Designing a nanobody against a PRD domain-containing protein

Target, a PRD domain-containing protein from Bacillales: MDATLKERVDLLHDTNQINDEIYHRLPGIFDEVEKYLDVILTEENAGSFASHVSVALQRISENNPVTEISDELKSVIEANPKYYQFAKEVLSAGSLNVDAEAAFITLYFCLLTGEENA

Starting nanobody, numbered sequentially along its chain: EVQLLESGGGEVQPGGSLRLSCAASGSTLSLDMTSWYRQAPGKQREWVSTIVGESFIIYAESVKGRFTISRDNAKNTLYLQMSSLRAEDTAVYYCARRDLGDPLPPFGHQYWGQGTLVTVKP

This is the structural model for those sequences.
């Protein structure tokens, strides 16, 4: 994990936006994302992504995931089904429905790779 | 306080072209998810196109190949270049903005412009 990205995650934890379990999971999650997408995550390219994933995991841990997928995100996940499935795996919490959370994470995967949606 | 102001609407013949502009004030567009929507008389508002950052662009199927979204971050302005216009493109066109920097739900409340009317003559 990049040092400046770690500072962001530390701040989320220190301000109680994420719990200890999520805080300790995030380095492994970011490593999986880097390997799957073949990218290096830094504060510059992934600061917003890191905050979003972290807080999404916190919402999921509180049994309160977001539930709506906007029309533009529906278009993104239809064009990127493998990214969408991977996002669900990253966020997975048993049987809890993470579809809307994963849709937004799929957008971030597209931004990190620079892939255009056709 | 974010404000969005559309311009560039008007009347055009079928097959014609128009360029819509959306000037933003109150914050920068560069990190945002910015979109065009349209609403034809008697219909629900429909999504047209979205740009995120400089390079991530998506279009609704109905406009793909005919419309081009772009953004000039120095002028804080979103554009929609429309070509090969058809009667069914007649609508009030709205620009919209969603703040991606806020990780908390809802996924940023969309800010809306007041709209600009595009009329494609039958």

The structures and outcomes described here all come from computer predictions of the interface, and none has been measured.

What does M33R+P105S, in CDR1 and CDR3, do to the starting design?

Prediction: The variant is much less likely to bind, by the model. Binder M33 originally rests against target E72 and L107, and binder P105 against target R59. With two polar residues replacing these nonpolar ones, the model cannot place the nanobody reliably. Lost packing is a plausible cause, but either substitution could be responsible. The starting sequence remains the working design.

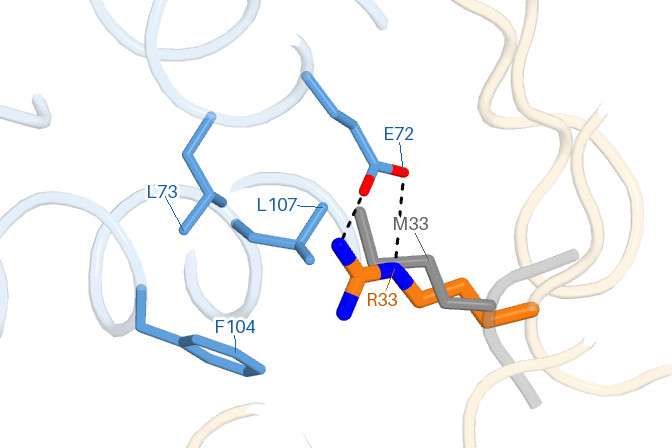
M33R beside target E72, F104 and L107, with the old side chain in gray, the new one in orange and target residues in blue. Throughout, dashed lines are the polar contacts of just the one model drawn; a bond that most other predictions lack is treated as absent in the text.

How does I58T, in CDR2, fare?

Prediction: Modelled binding becomes far less likely. Binder I58 lies against target E72 and N117, whereas the threonine variant has no dependable docked position. Threonine keeps the branching near the backbone but is smaller and more polar, which suggests that the hydrocarbon bulk of isoleucine matters.

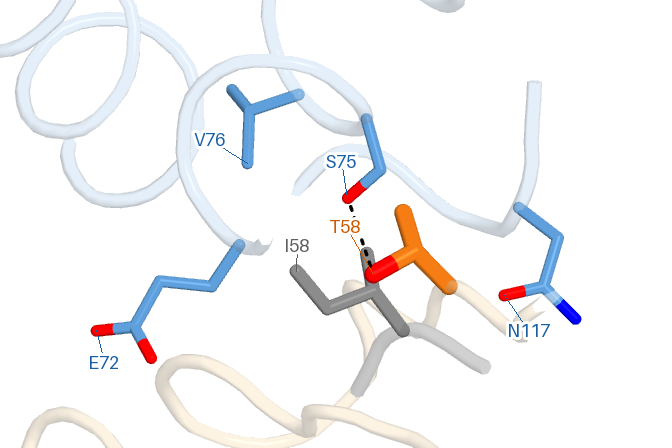
I58T with target E72, S75, V76 and N117.

What about I58Q at the same position?

Prediction: The model rates this variant less likely to bind. Glutamine trades the packing on target E72 and N117 for a hydrogen bond to target S75. Elsewhere, binder L100 gains contact with target L107, and binder F56 loses target E115. The new polar bond apparently does not repay the loss of isoleucine.

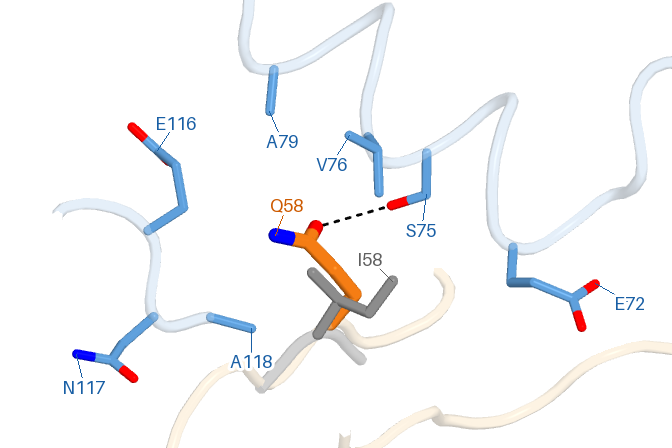
I58Q among target residues including E72, S75 and N117.

What happens with T50K+R98Y, in CDR2 and CDR3?

Prediction: The computed likelihood of binding falls sharply. Binder T50 only grazes target E72, as binder R98 does target F104. Lysine near a glutamate and tyrosine near a phenylalanine sound compatible, yet no convincing complex emerges. The faint original contacts do not explain so large a drop.

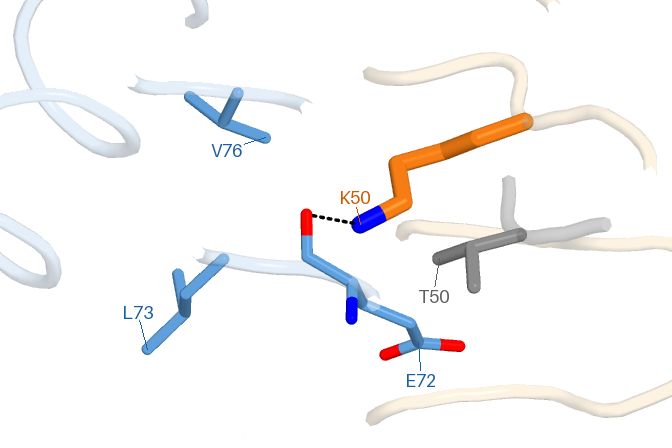
T50K near target E72, L73 and V76.

How does the model respond to S55H, in CDR2?

Prediction: It finds the variant about as likely to bind as the working design. Serine and histidine both just brush target E116, so this position seems to contribute little. Binder F56 loses its contact with target E115 at no evident cost. The working design keeps S55.

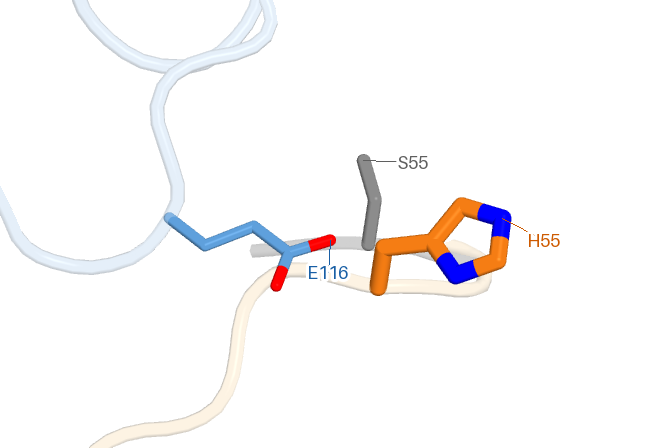
S55H next to target E116.

What follows from G101R, in CDR3?

Prediction: Binding is less likely, by the model. Glycine hardly reaches target S48, while the arginine variant makes a backbone hydrogen bond to it. Binder F107 also gains target R59, and binder F56 loses target E115. These contacts do not account for the decline, although the loop may need glycine's conformational freedom.

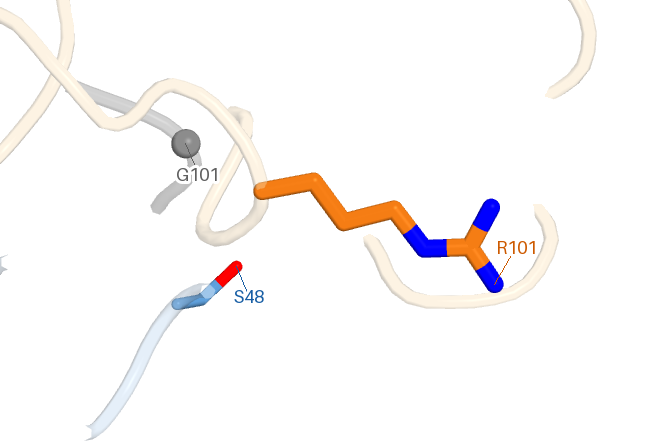
G101R next to target S48.

Further along CDR3, what is the effect of P103L?

Prediction: This variant comes out less likely to bind in the model. Proline skims target S51, and leucine skims both S51 and V55 without settling against either. Leucine may give up the backbone restraint of the proline ring for very little added packing.

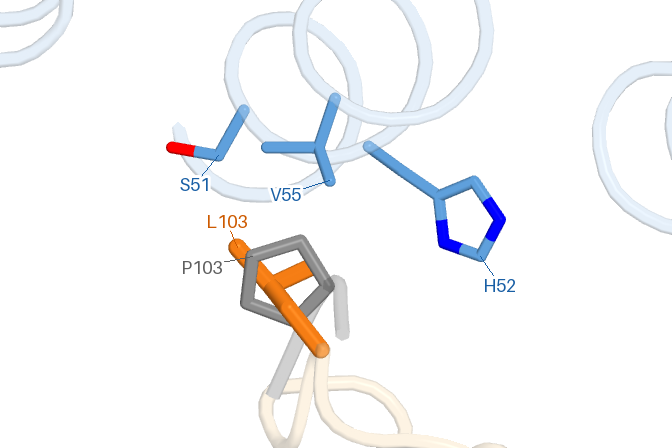
P103L with target S51, H52 and V55.

Where does F107Q, also in CDR3, leave the design?

Prediction: The modelled chance of binding is essentially unchanged. Phenylalanine sits against target H52 and F104, and glutamine against target V66 and F104. Binder R98 also closes on target F104, and binder P106 on target V66, which may compensate for the missing ring. The substitution is not carried forward.

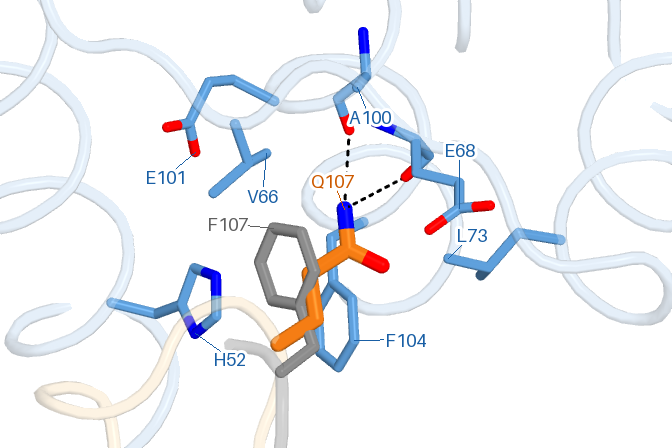
F107Q among target residues including H52, V66 and F104.

What comes of T50K+F107R, in CDR2 and CDR3?

Prediction: By the model, the pair is far less likely to bind. The working design has binder T50 at the fringe of target E72 and binder F107 on target H52 and F104, but the variant cannot be docked with confidence. Both variants containing T50K behave this way, which makes the lysine a suspect, although it is never tested alone.

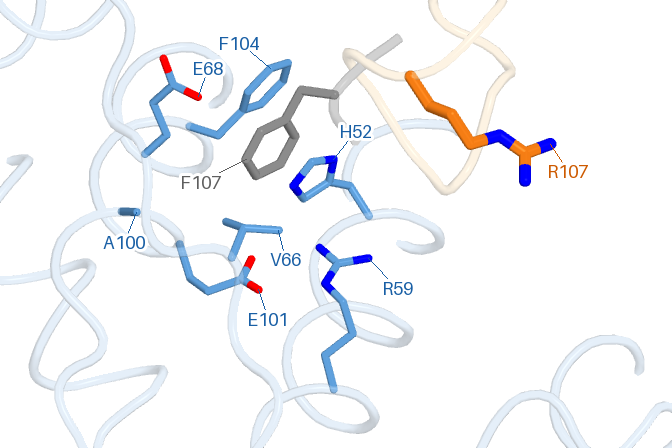
F107R among target residues including H52, R59 and F104.

How does L104I, an exchange of isomers in CDR3, turn out?

Prediction: It lowers the predicted likelihood of binding. Leucine has a glancing contact with target Q17, and isoleucine has no consistent partner. So small a contact is a thin explanation, and branching closer to the backbone may instead disturb the loop between binder P103 and P105.

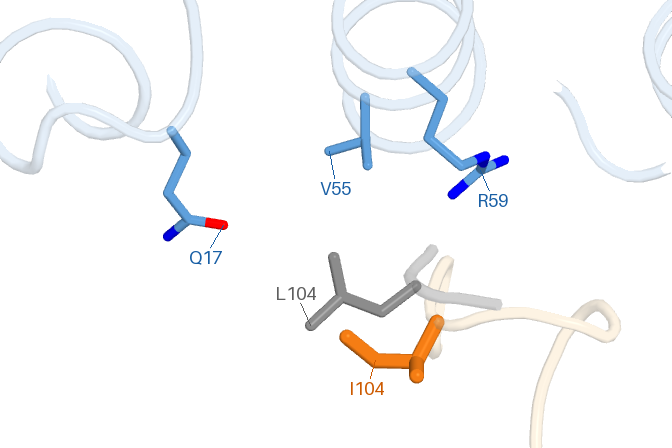
L104I with target Q17, V55 and R59.

Back in CDR2, what does I58N do?

Prediction: The model makes binding much less likely. In place of a complex with isoleucine against target E72 and N117, it offers no trustworthy arrangement. Asparagine, threonine and glutamine all lose ground here, which points to a need for nonpolar surface even beside polar target residues.

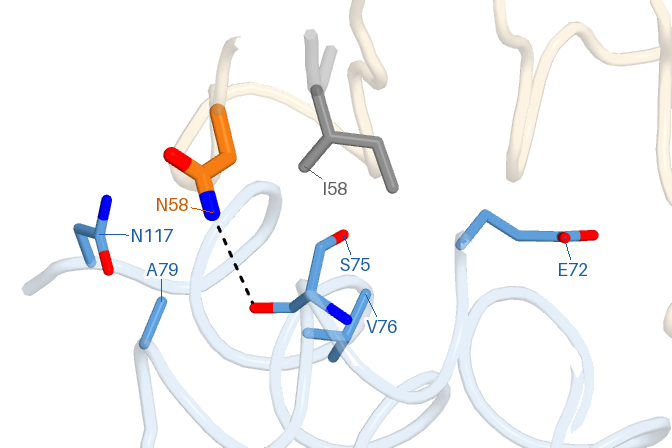
I58N among target residues including E72, V76 and N117.

What is the result of R98K, near the start of CDR3?

Prediction: The variant is more likely to bind, by the model, and becomes the working design. Arginine makes only marginal contact with target F104, whereas lysine packs against it. Both are positively charged, so the gain probably comes from shape: lysine's slim, flexible chain may fit beside the ring more easily than arginine's broad guanidinium group.

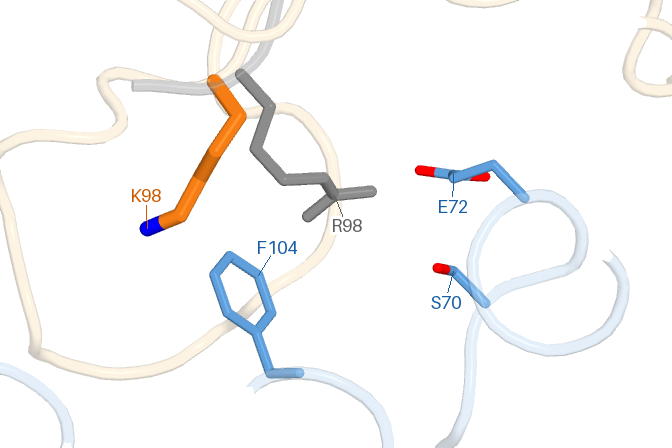
R98K with target S70, E72 and F104.

With K98 in place, how does S55R+I58F in CDR2 fare?

Prediction: Computed binding is less likely than for the working design. Binder S55 has no regular partner, while R55 hydrogen bonds to the backbone of target G114. At binder position 58, contact shifts from target E72 to V76. Between them, binder F56 leaves target V76 and L107 for G114 and E116. Losing those hydrophobic partners may outweigh the added bond, and the pair is set aside.

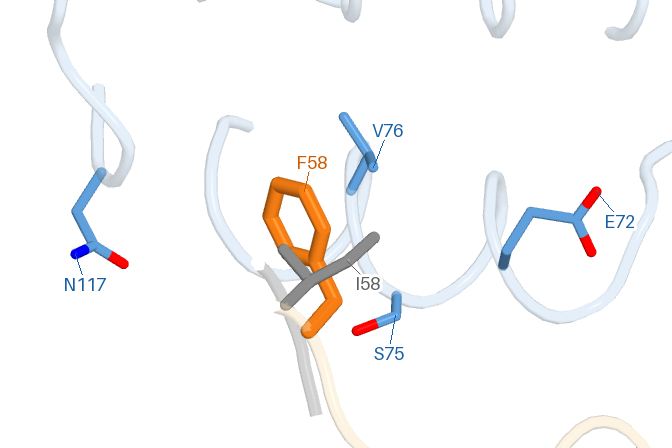
I58F with target E72, S75, V76 and N117.

What does S55R do on its own?

Prediction: The likelihood of binding stays about level in the model. Arginine reaches target E116, where serine has no lasting contact, but the opposite charges bring no clear benefit. This suggests that I58F, alone or in combination, causes the preceding decline. Serine stays.

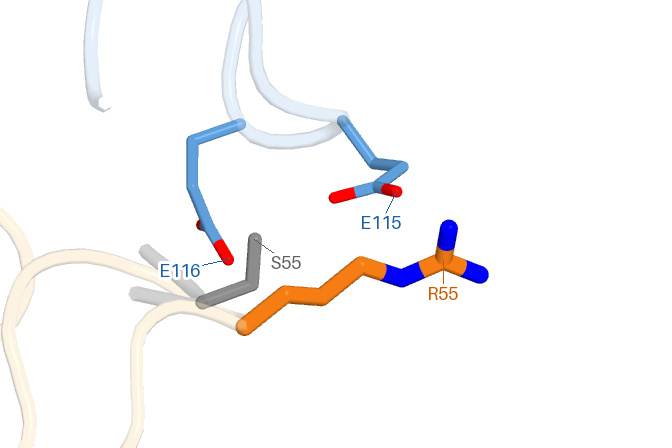
S55R beside target E115 and E116.

What happens with F56L+L100I, in CDR2 and CDR3?

Prediction: The model judges this variant more likely to bind, and both substitutions join K98 in the working design. Binder L56 keeps phenylalanine's contacts with target L107, C110 and L111, while exchanging V76 for E116. Binder I100, like leucine before it, lies on target F104 and makes a backbone hydrogen bond to target Y108. In addition, binder L31 now meets target Y108, and binder I58 meets target V76. The reshaped side chains may let their neighbors settle closer, though neither substitution can be credited separately.

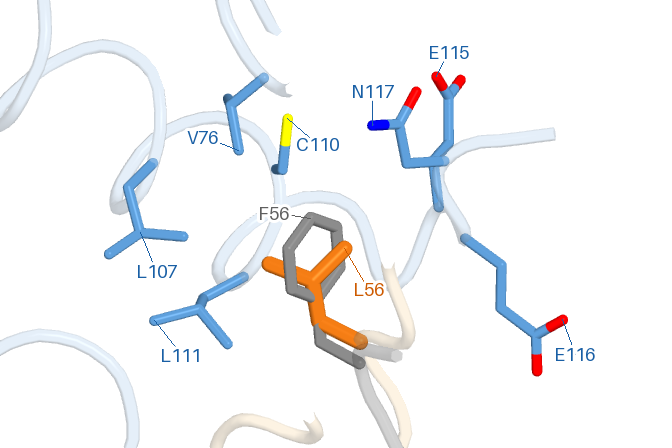
F56L among target residues including V76, L107, C110, L111 and E116.

On this background, what is the effect of I58F alone?

Prediction: Binding becomes less likely, according to the model. Isoleucine spans target E72 and V76, but phenylalanine retains only V76, and binder L56 loses target L107. Both variants containing F58 lose that L107 contact, so the larger ring may displace its neighbor. Being hydrophobic does not seem sufficient here, and I58 is retained.

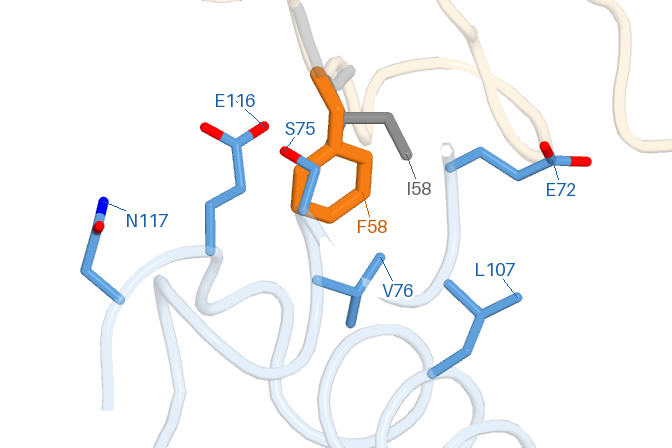
I58F among target residues including E72, V76 and L107.

How does P103T, in CDR3, change the outlook?

Prediction: It leaves the nanobody far less likely to bind, by the model. In the current working design, P103 is more engaged than at the start, nestling against target S51, H52 and V55 with a backbone hydrogen bond to target R59. Threonine holds none of these contacts. Binder F107 also loses target R59, and binder L56 loses target E116. As with P103L, the ring's hold on the loop shape may be what is missing. Proline stays.

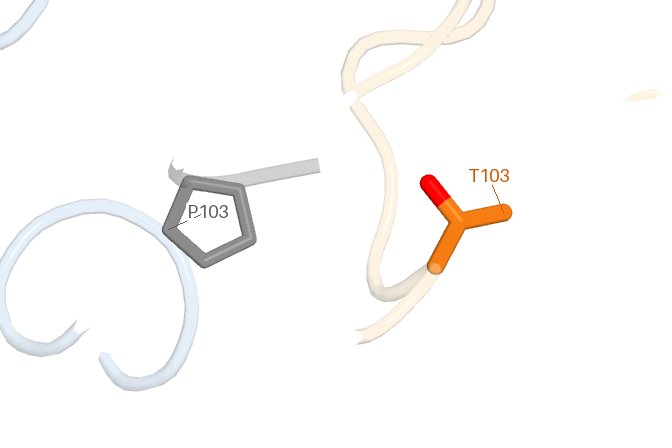
P103T, with the old binder laid onto the new pose and no target residue close enough to be drawn.

What does S55R do now that its neighbor is L56?

Prediction: The variant is predicted to be less likely to bind and is not kept. Serine lightly touches target G114, while arginine hydrogen bonds to the backbone of target L111, and binder L56 loses target E116. Since the same substitution is neutral before F56L+L100I, its cost seems to depend on the surrounding residues, perhaps through a shift in L56.

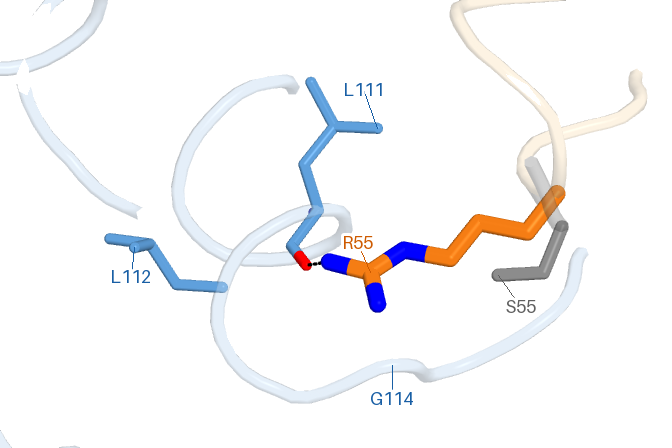
S55R with target L111, L112 and G114.

The best design overall is the starting nanobody with F56L+R98K+L100I. By the model it is more likely to bind than the start, and its interface is predicted with moderate confidence.

Final sequence: EVQLLESGGGEVQPGGSLRLSCAASGSTLSLDMTSWYRQAPGKQREWVSTIVGESLIIYAESVKGRFTISRDNAKNTLYLQMSSLRAEDTAVYYCARKDIGDPLPPFGHQYWGQGTLVTVKP

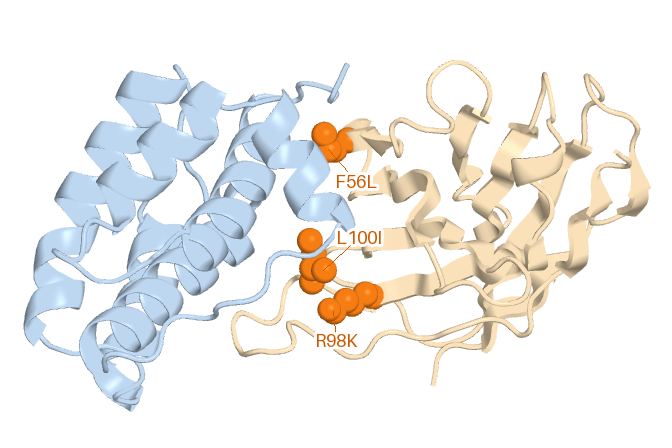
The whole final complex, with the target in pale blue, the binder in pale orange and the side chains changed by F56L+R98K+L100I as orange spheres.

Against this target, the predictions favor well-fitted nonpolar side chains along the helical surface from target F104 to L111. Binder L31, V52 and L56 gather around target L111, with L56 also covering L107 and C110. Binder I100 supplies packing on target F104 and a backbone hydrogen bond to Y108. Leucine at binder position 56 and isoleucine at 100 are favored as a pair, and lysine is preferred to arginine at 98.

Around target E72, the modelled interface uses binder M33, W47 and I58 for packing and Y37 for a hydrogen bond. Position 58 appears to need a medium-sized aliphatic side chain, since isoleucine outperforms the polar and aromatic alternatives tried. In CDR3, binder P103, P105 and F107 cover the patch formed by target S51, H52, V55, R59 and V66. The predictions favor keeping binder G101, P103 and L104, probably for loop shape, while position 107 tolerates glutamine.

They disfavor M33R+P105S and both combinations containing T50K, and show no benefit from a larger residue at binder position 55. They also caution against pursuing a new hydrogen bond at the expense of existing packing, because the variants that add one at binder position 55, 58 or 101 are all computed to be less likely to bind.